Client: My target is a DUF2218 domain-containing protein from Yersiniaceae: MFNSIAIVETPHAANYLRKLCIHWQQRFTVEFDTKSGTIDFGNGETTHISVTDRSLKICVSAPQKNCVNELEQIVEEHINRFSRKESLFFNWRMSD

The starting design is an antibody Fv: VH: EVQLVQSGAEVKKPGESLKISCKGSGYNVEDYDIGWVRQMPGKGLEWMGVIEFDTLITRYSPSFQGQVTISADKSISTAYLQWSSLKASDTAMYYCARVKFYKGPGDNSSFMDVWGKGTTVTVSS VL: QSVLTQPPSASGTPGQRVTISCSGSSSIMNSYSLYWYQQLPGTAPKLFIYRNNERASGVPDRFSGSKSGTSASLAISGLRSEDEADYYCAATRPFSGEAVFGTGTKVTVL

This is the structural model for those sequences.
């Protein structure tokens, strides 16, 4: 199991959490509240998101490294679709 | 009755552009994705890419990245597949298919459950 | 590029059992659910089996799917002339929508 984490500085983190979870709950198993959410894509592929007033913390998990990289890209792409008024920096770091 | 209605057969010359369509009906199109599949004459099925109807985000097979454009118009429940310059090797049948998601306890999956009848594209000199 | 491999053909007489194999890399076969499509001549593919072994609506119970290890199979019990078609296995990654199709098997009823 491989994990990658990004901490994204933004004052809009709670909005991104909510929009992402609402979008994906139509397609996948999602549990979330105002501070955190978990999206289960199946096959050991998941995303966990937590927020503060100033940051969005994203952890993607997958059984294979190339799948982790694809999860990073897909999550980033969706958040960027919601963030039309600001530029976001995703500093992805593989963790253990 | 869930249906995907595809545009009619096309006969084109190399270098011409083309845009074919796939209109969904009988379901809420924003809740599903639309995939595109190529079948060359006498050959198997090849996944080309997919579009999410609600976000309009697309994903392409590496073999088709930069070769075609997938798009959609939500207001008329229609997805599109487009070439800027056709080649003879683009001669094939092109299907659209609805991607359905299954959510179960500890089990998430997706699959192409409803297919259009296909659009035949012939590109010849 | 990922590939799901099937025998190019299979045949039987009416009433016989025909089995079609589908194999791929462990990364595909261990990670993804398998699907099976029937394609009658000149028509679009039709979903027959999803989630490895679930029959789609309207599919006769003589069609069955299974998956074990890096191999999957479609079995047709009591083969009928209307079963003459091409059959494709497939796998789809849920989060990306990426599908991988098998090479296809032409079933002939003798």
């Amino acid at each position: 199991m491989f994990n990658s984490i990004a901490i994204v500085e933004t004052p809009h983190a709670a909005n991104y959490l909510r929009k992402l979870c609402i979008h994906w709950q139509q397609r996948f198993t999602v549990e979330f509240d105002t501070k955190s959410g978990t999206i289960d894509f199946g096959n050991g592929e998941t995303t966990h998101i937590s927020v503060t007033d100033r940051s969005l913390k994203i952890c993607v998990s997958a059984p294979q490294k190339n799948c982790v990289n694809e999860l990073e890209q897909i999550v980033e792409e969706h958040i960027n679709r919601f963030s039309r008024k600001e530029s976001l920096f995703f500093n992805w770091r593989m963790s253990d | 009755e869930v249906q995907l209605v595809q545009s009619g057969a096309e006969v084109k010359k190399p270098g011409e552009s083309l845009k074919i369509s796939c209109k969904g009906s009988g379901y809420n199109v924003e809740d599903y994705d639309i995939g595109w599949v190529r079948q060359m004459p006498g050959k198997g099925l090849e996944w080309m890419g997919v579009i999410e109807f609600d976000t309009l985000i697309t994903r392409y097979s590496p073999s088709f990245q930069g070769q075609v454009t997938i798009s959609a118009d939500k207001s008329i429940s229609t997805a599109y597949l487009q070439w800027s310059s056709l080649k003879a090797s683009d001669t094939a049948m092109y299907y659209c298919a609805r991607v359905k998601f299954y959510k179960g306890p500890g089990d998430n999956s997706s699959f192409m459950d409803v297919w259009g009848k296909g659009t035949t594209v012939t590109v010849s000199s | 590029q990922s590939v799901l491999t099937q025998p190019p053909s299979a045949s039987g007489t009416p009433g016989q059992r025909v089995t079609i194999s589908c194999s791929g890399s462990s990364s595909i076969m261990n990670s993804y659910s398998l699907y099976w499509y029937q394609q009658l001549p000149g028509t679009a593919p039709k979903l027959f089996i999803y989630r490895n072994n679930e029959r789609a609506s309207g599919v006769p119970d003589r069609f069955s799917g299974s998956k074990s290890g890096t191999s999957a199979s479609l079995a047709i019990s009591g083969l009928r002339s209307e079963d003459e078609a091409d059959y494709y296995c497939a796998a789809t990654r849920p989060f990306s929508g990426e599908a991988v199709f098998g090479t296809g098997t032409k079933v002939t009823v003798l």

How does it sit?

Consultant: All structures and binding effects here come from computation, not laboratory measurement. Numbering runs sequentially along each chain. The heavy-chain loops cover the target's helical residues His23, Arg27, Glu77, His78 and Arg81, and reach its loop at Phe28. Light-chain CDR3 meets target Phe28, the strand residues Phe41 and Glu45, and the helix around Glu70.

Client: Heavy-chain Tyr32 grazes target Arg27. Light-chain Arg93 forms salt bridges with target Glu45 and Glu70 and rests on Cys67, while light-chain Ser96 skims target Ile74. How does heavy-chain Y32W + light-chain R93G + light-chain S96T change binding?

Consultant: It erodes predicted binding, so the parent sequence stands. The tryptophan still grazes Arg27, but the glycine and threonine hold no contact. Losing a positive charge beside two glutamates is the likeliest cause, though it isn't isolated.

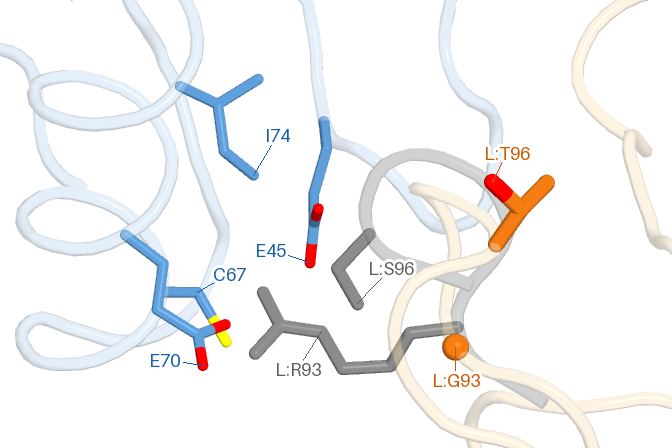
Light-chain R93G + S96T near target Glu45, Cys67, Glu70 and Ile74, with old side chains gray, new ones orange and target residues blue. In every panel, a dashed line is a polar contact in that particular model; the text counts only contacts that most of the models share.

Client: Heavy-chain Glu52 hydrogen-bonds to target His23 and His78, heavy-chain Ile57 lies against target Glu77, His78 and Arg81, and light-chain Tyr32 brushes target Asn43. Should heavy-chain E52R + heavy-chain I57V + light-chain Y32I keep, gain or lose binding?

Consultant: It is expected to lose a great deal, and no reliable pose emerges. A long, positive arginine probably cannot replace a carboxylate between the histidines, although the other swaps may contribute.

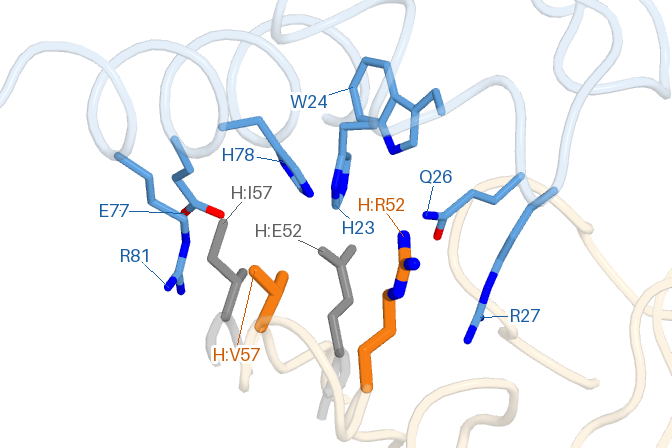
Heavy-chain E52R + I57V near target His23, Glu77, His78 and Arg81.

Client: Does heavy-chain Y32F, at the fringe of target Arg27, make a stronger partner?

Consultant: No, an equivalent one is predicted. Phenylalanine keeps that faint contact, suggesting the hydroxyl adds little.

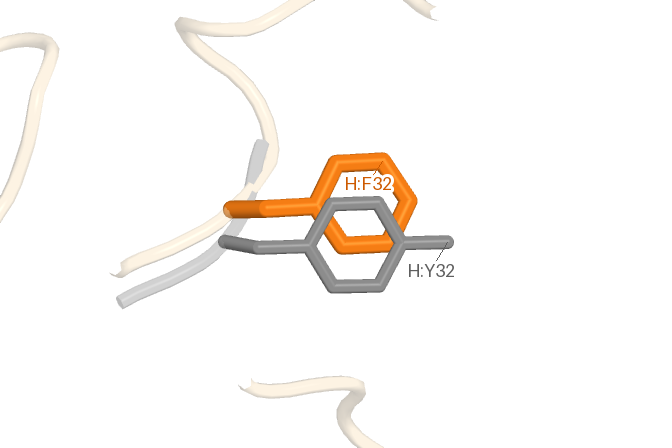
Heavy-chain Y32F, with no target residue close enough to draw.

Client: Light-chain Phe95 nestles against target Phe41, Glu45, Glu70, Leu71 and Ile74. Your call on F95S: keep, cut or indifferent?

Consultant: Keep; predicted binding improves, and this becomes the parent sequence. Serine still touches Phe41 and now hydrogen-bonds to Glu45. Nearby, target Asn43 trades its bond to light-chain Ser31 for contacts with light-chain Tyr32 and Thr92. A small hydroxyl probably suits this partly acidic patch better than a bulky ring.

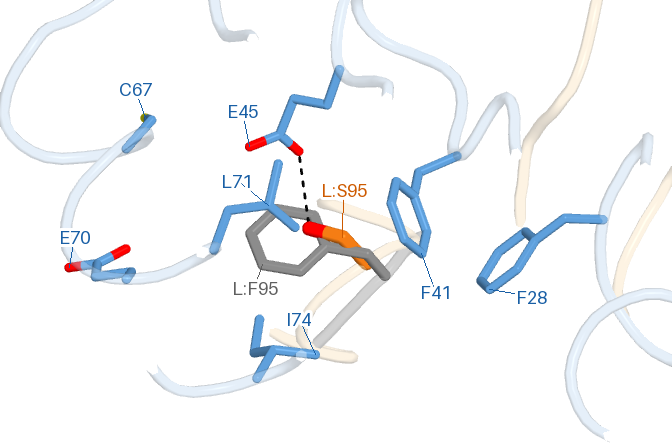
Light-chain F95S near target Phe41, Glu45, Glu70, Leu71 and Ile74.

Client: Heavy-chain Glu30 grazes target Arg27, heavy-chain Asp31 now hydrogen-bonds to target Gln26, and light-chain Ser31 skims target Asn43 and Pro63. Does heavy-chain E30L + heavy-chain D31N + light-chain S31G strengthen binding?

Consultant: No, modelled binding stays about the same. All three new residues make only glancing contact, so the Gln26 bond seems dispensable.

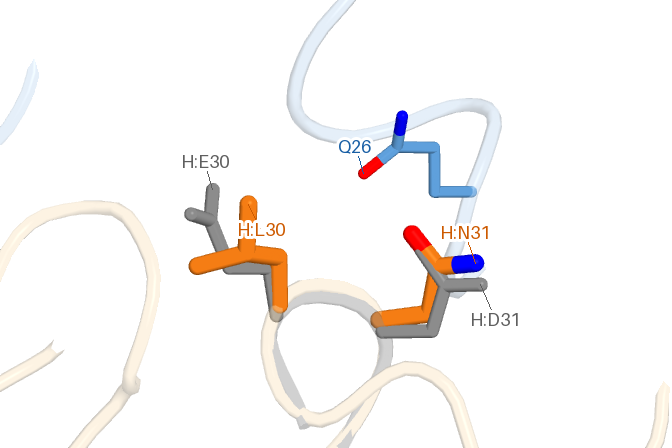
Heavy-chain E30L + D31N near target Gln26.

Client: Heavy-chain Asp54 hydrogen-bonds to target His23 and pairs with Arg27. Heavy-chain Leu56 just reaches target Arg81, as light-chain Ser33 does target Asn43. Is binding lost with heavy-chain D54T + heavy-chain L56K + light-chain S33H?

Consultant: No, it's predicted to be preserved. Threonine merely brushes His23, and the other two stay peripheral. The contacts don't explain why losing the aspartate's bonds costs so little.

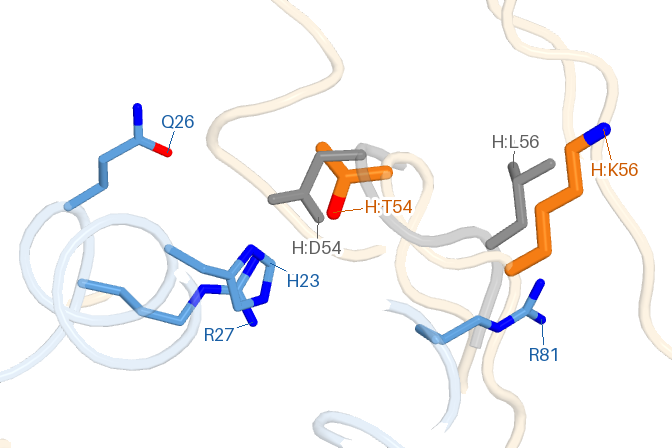
Heavy-chain D54T + L56K near target His23, Arg27 and Arg81.

Client: Heavy-chain Asp31 bonds to target Gln26, heavy-chain Leu56 grazes target Arg81, and light-chain Tyr32 leans on target Asn43. What does heavy-chain D31N + heavy-chain L56G + light-chain Y32P do?

Consultant: It sharply erodes computed binding, leaving no trustworthy pose. Since D31N is tolerated in an earlier variant, I suspect proline distorts its loop or glycine loosens its own.

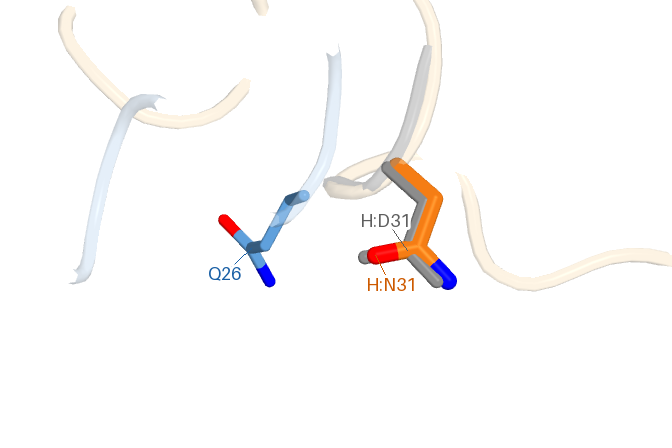
Heavy-chain D31N near target Gln26, with the variant laid onto the earlier design's pose.

Client: Heavy-chain Phe101 presses on target Arg27 and Phe28, light-chain Ser31 skims target Asn43, and light-chain Asn52 has no stable contact. What do you expect from heavy-chain F101Y + light-chain S31N + light-chain N52D?

Consultant: Binding is expected to hold level. Tyrosine packs as before, probably because the ring is what counts. The new asparagine makes a backbone hydrogen bond with Asn43, and the aspartate stays unengaged.

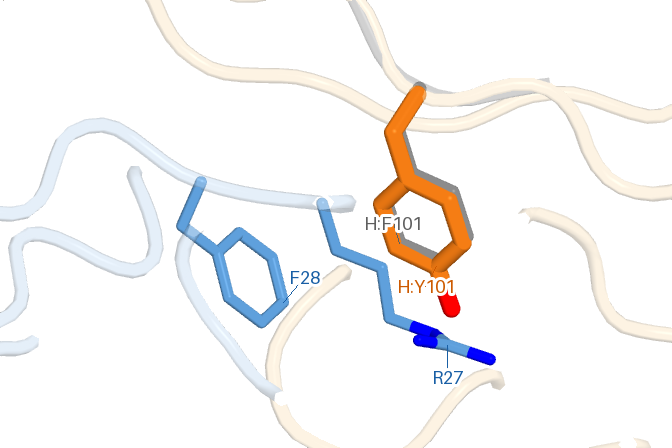
Heavy-chain F101Y near target Arg27 and Phe28.

Client: Heavy-chain Asn108 hydrogen-bonds to target Thr29 and Asp40. With the swaps beside target Gln26 and Asn43, does heavy-chain D31N + heavy-chain N108S + light-chain S31G give a stronger partner?

Consultant: No, a comparable one, as modelled. The new asparagine keeps the Gln26 bond, and glycine makes a backbone bond with Asn43 as light-chain Thr92 loses its own. Serine only skirts target Phe28 and Asp40 through Asn43, so the bonds it gives up appear optional.

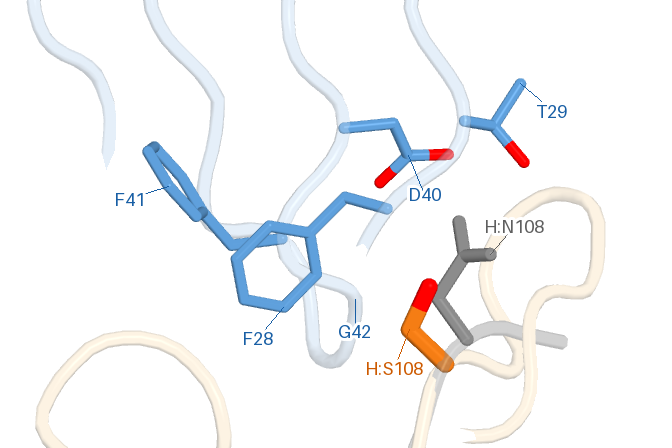
Heavy-chain N108S near target Phe28, Thr29 and Asp40.

Client: And heavy-chain N108S alone, replacing that partner of target Thr29 and Asp40: keep, cut or indifferent?

Consultant: Indifferent; predicted binding is flat. Here serine bonds to the Asp40 backbone and rests on target Phe41, apparently an even trade.

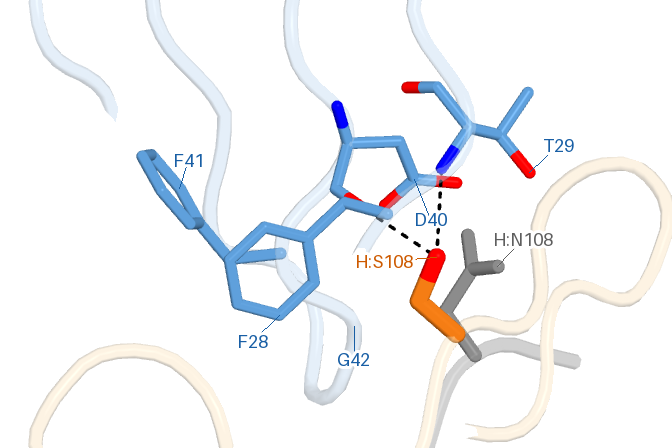
Heavy-chain N108S near target Thr29, Asp40 and Phe41.

Client: Target Arg27 grazes heavy-chain Glu30 and forms salt bridges with heavy-chain Asp33 and Asp54, the latter also bonding to target His23. Does heavy-chain E30Q + D33E + D54S strengthen binding?

Consultant: No, computed binding barely moves. Glutamine and serine touch only lightly, but heavy-chain Glu33 keeps its bridge to Arg27 and heavy-chain Glu52 adds one. Neighbouring acids may cover for each other.

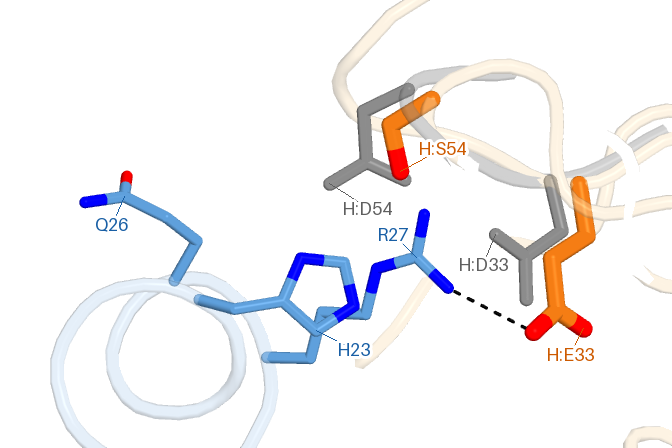
Heavy-chain D33E + D54S near target His23, Gln26 and Arg27.

Client: Heavy-chain Asp31 bonds to target Gln26, heavy-chain Asn108 bonds to target Thr29 and Asp40, and light-chain Glu98 lies near target Glu70. Is binding lost with heavy-chain D31N + heavy-chain N108S + light-chain E98R?

Consultant: No, a gain is predicted, and all three swaps enter the parent sequence. Asparagine rests on Gln26, serine makes only light contacts, and arginine lies against Glu70 in a salt bridge. Turning repulsion into attraction is the likeliest reason, as the other swaps look neutral in earlier variants, but E98R is never tried alone.

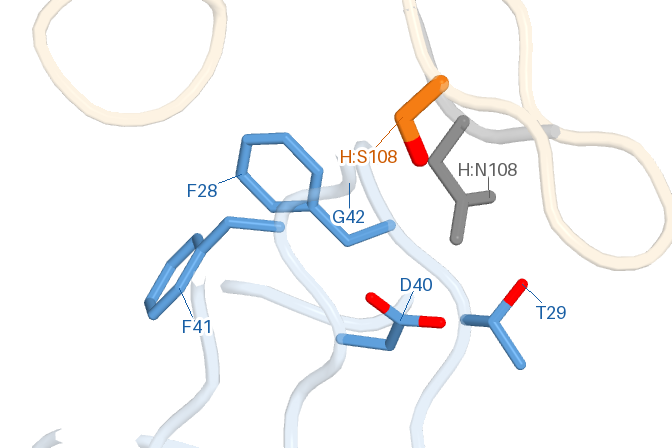
Heavy-chain N108S near target Phe28, Asp40, Phe41 and Gly42.

Client: Light-chain Ser31 now brushes target Asn43 and Gln64. How does S31G change binding?

Consultant: It leaves predicted binding as is. Glycine still brushes Asn43, so this side chain probably matters little.

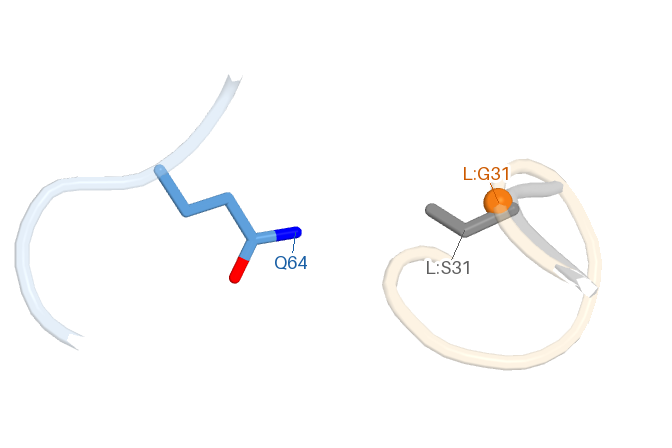
Light-chain S31G near target Gln64.

Client: Heavy-chain Phe53 hardly reaches target Arg27. Should F53I keep, gain or lose binding?

Consultant: It is expected to keep it. Isoleucine makes no lasting contact, but there seems little to lose.

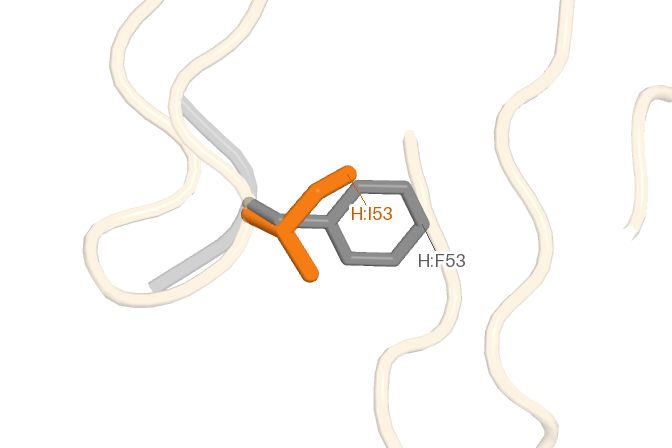
Heavy-chain F53I, with no target residue close enough to draw.

Client: Heavy-chain Glu52 bonds to target His23 and His78. Light-chain Ser95 meets target Phe41 and Glu45, and light-chain Ser96 skims target Glu70 and Ile74. Is heavy-chain E52R + light-chain S95T + light-chain S96E a stronger partner?

Consultant: No, it's predicted to be far weaker, with no dependable pose. Both variants carrying E52R fare this way, which points to that swap without isolating it. A new glutamate near Glu70 could also hurt.

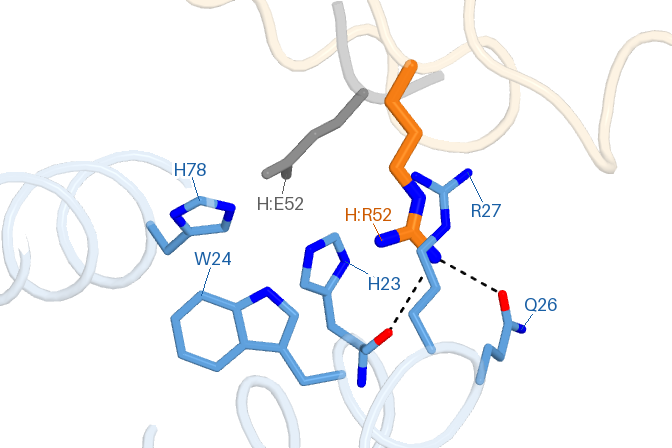
Heavy-chain E52R near target His23, Arg27 and His78.

Client: Light-chain Pro94 sits against target Phe28. Keep, cut or indifferent on P94R?

Consultant: Cut; modelled binding worsens. Arginine still meets Phe28, and contacts even form elsewhere, so they don't explain the drop. Proline's rigidity may hold the loop in shape.

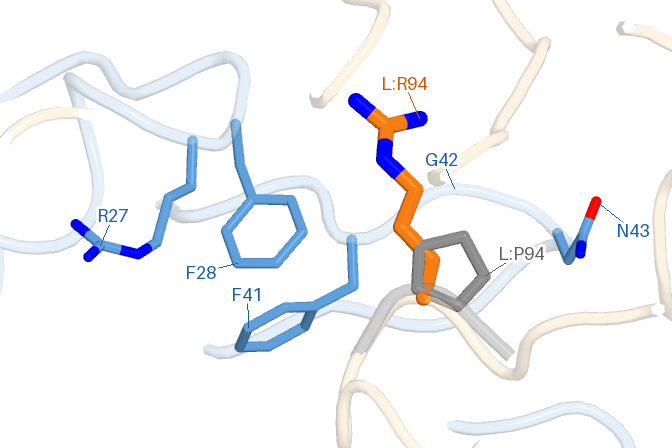
Light-chain P94R near target Phe28, Phe41 and Asn43.

Client: Light-chain Ser31 grazes target Asn43 and Gln64, light-chain Pro94 rests on target Phe28, and light-chain Ser96 skims target Glu70 and Ile74. Is binding lost with light-chain S31N + P94V + S96R?

Consultant: Yes, predicted binding declines. Asparagine makes a backbone bond with Asn43, valine keeps Phe28, and arginine bridges to target Glu45 and Glu70. However, heavy-chain Phe101 leaves Phe28, light-chain Tyr32 leaves Asn43, and light-chain Arg93 loses its bond to target Cys67. Removing proline may again unsettle the loop, or the arginine may crowd its neighbours.

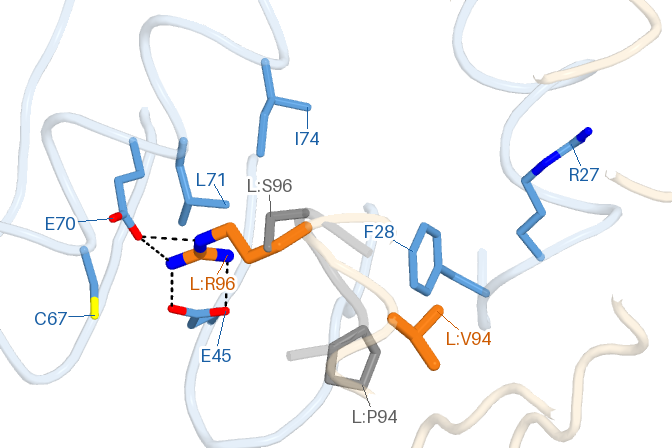
Light-chain P94V + S96R near target Phe28, Glu45, Glu70 and Leu71.

Client: Which design comes out best?

Consultant: The one carrying heavy-chain D31N + N108S and light-chain F95S + E98R. It has a confidently modelled interface and is predicted to bind far better than the start.

Its sequence is: VH: EVQLVQSGAEVKKPGESLKISCKGSGYNVENYDIGWVRQMPGKGLEWMGVIEFDTLITRYSPSFQGQVTISADKSISTAYLQWSSLKASDTAMYYCARVKFYKGPGDSSSFMDVWGKGTTVTVSS VL: QSVLTQPPSASGTPGQRVTISCSGSSSIMNSYSLYWYQQLPGTAPKLFIYRNNERASGVPDRFSGSKSGTSASLAISGLRSEDEADYYCAATRPSSGRAVFGTGTKVTVL

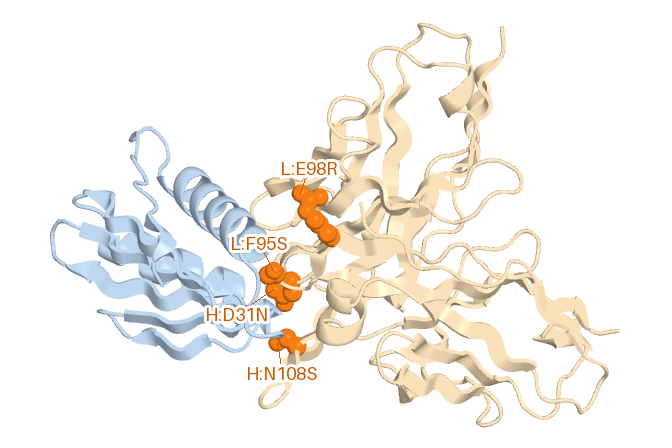
The final complex, target pale blue and binder pale orange, with side chains that differ from the start as orange spheres.

Client: So what does this target want from a binder?

Consultant: At target Glu45 and Glu70, the predictions favor positive or small polar partners: light-chain Arg93, Arg98 and Ser95. Around target Arg27 and Phe28, they favor keeping an acid at heavy-chain 33, an aromatic ring at heavy-chain 101, and light-chain Pro94. Target His23 and His78 appear to want heavy-chain Glu52, with heavy-chain Ile57 packed alongside. Heavy-chain 30, 31, 53, 54 and 108 and light-chain 31 tolerate the swaps tried.

The predictions argue against replacing light-chain Pro94. With less certainty, because those swaps come in groups, they also disfavor arginine at heavy-chain 52, losing light-chain Arg93 or Tyr32, and acids facing target Glu70. Matching charge while preserving loop shape seems to count for more than adding contacts.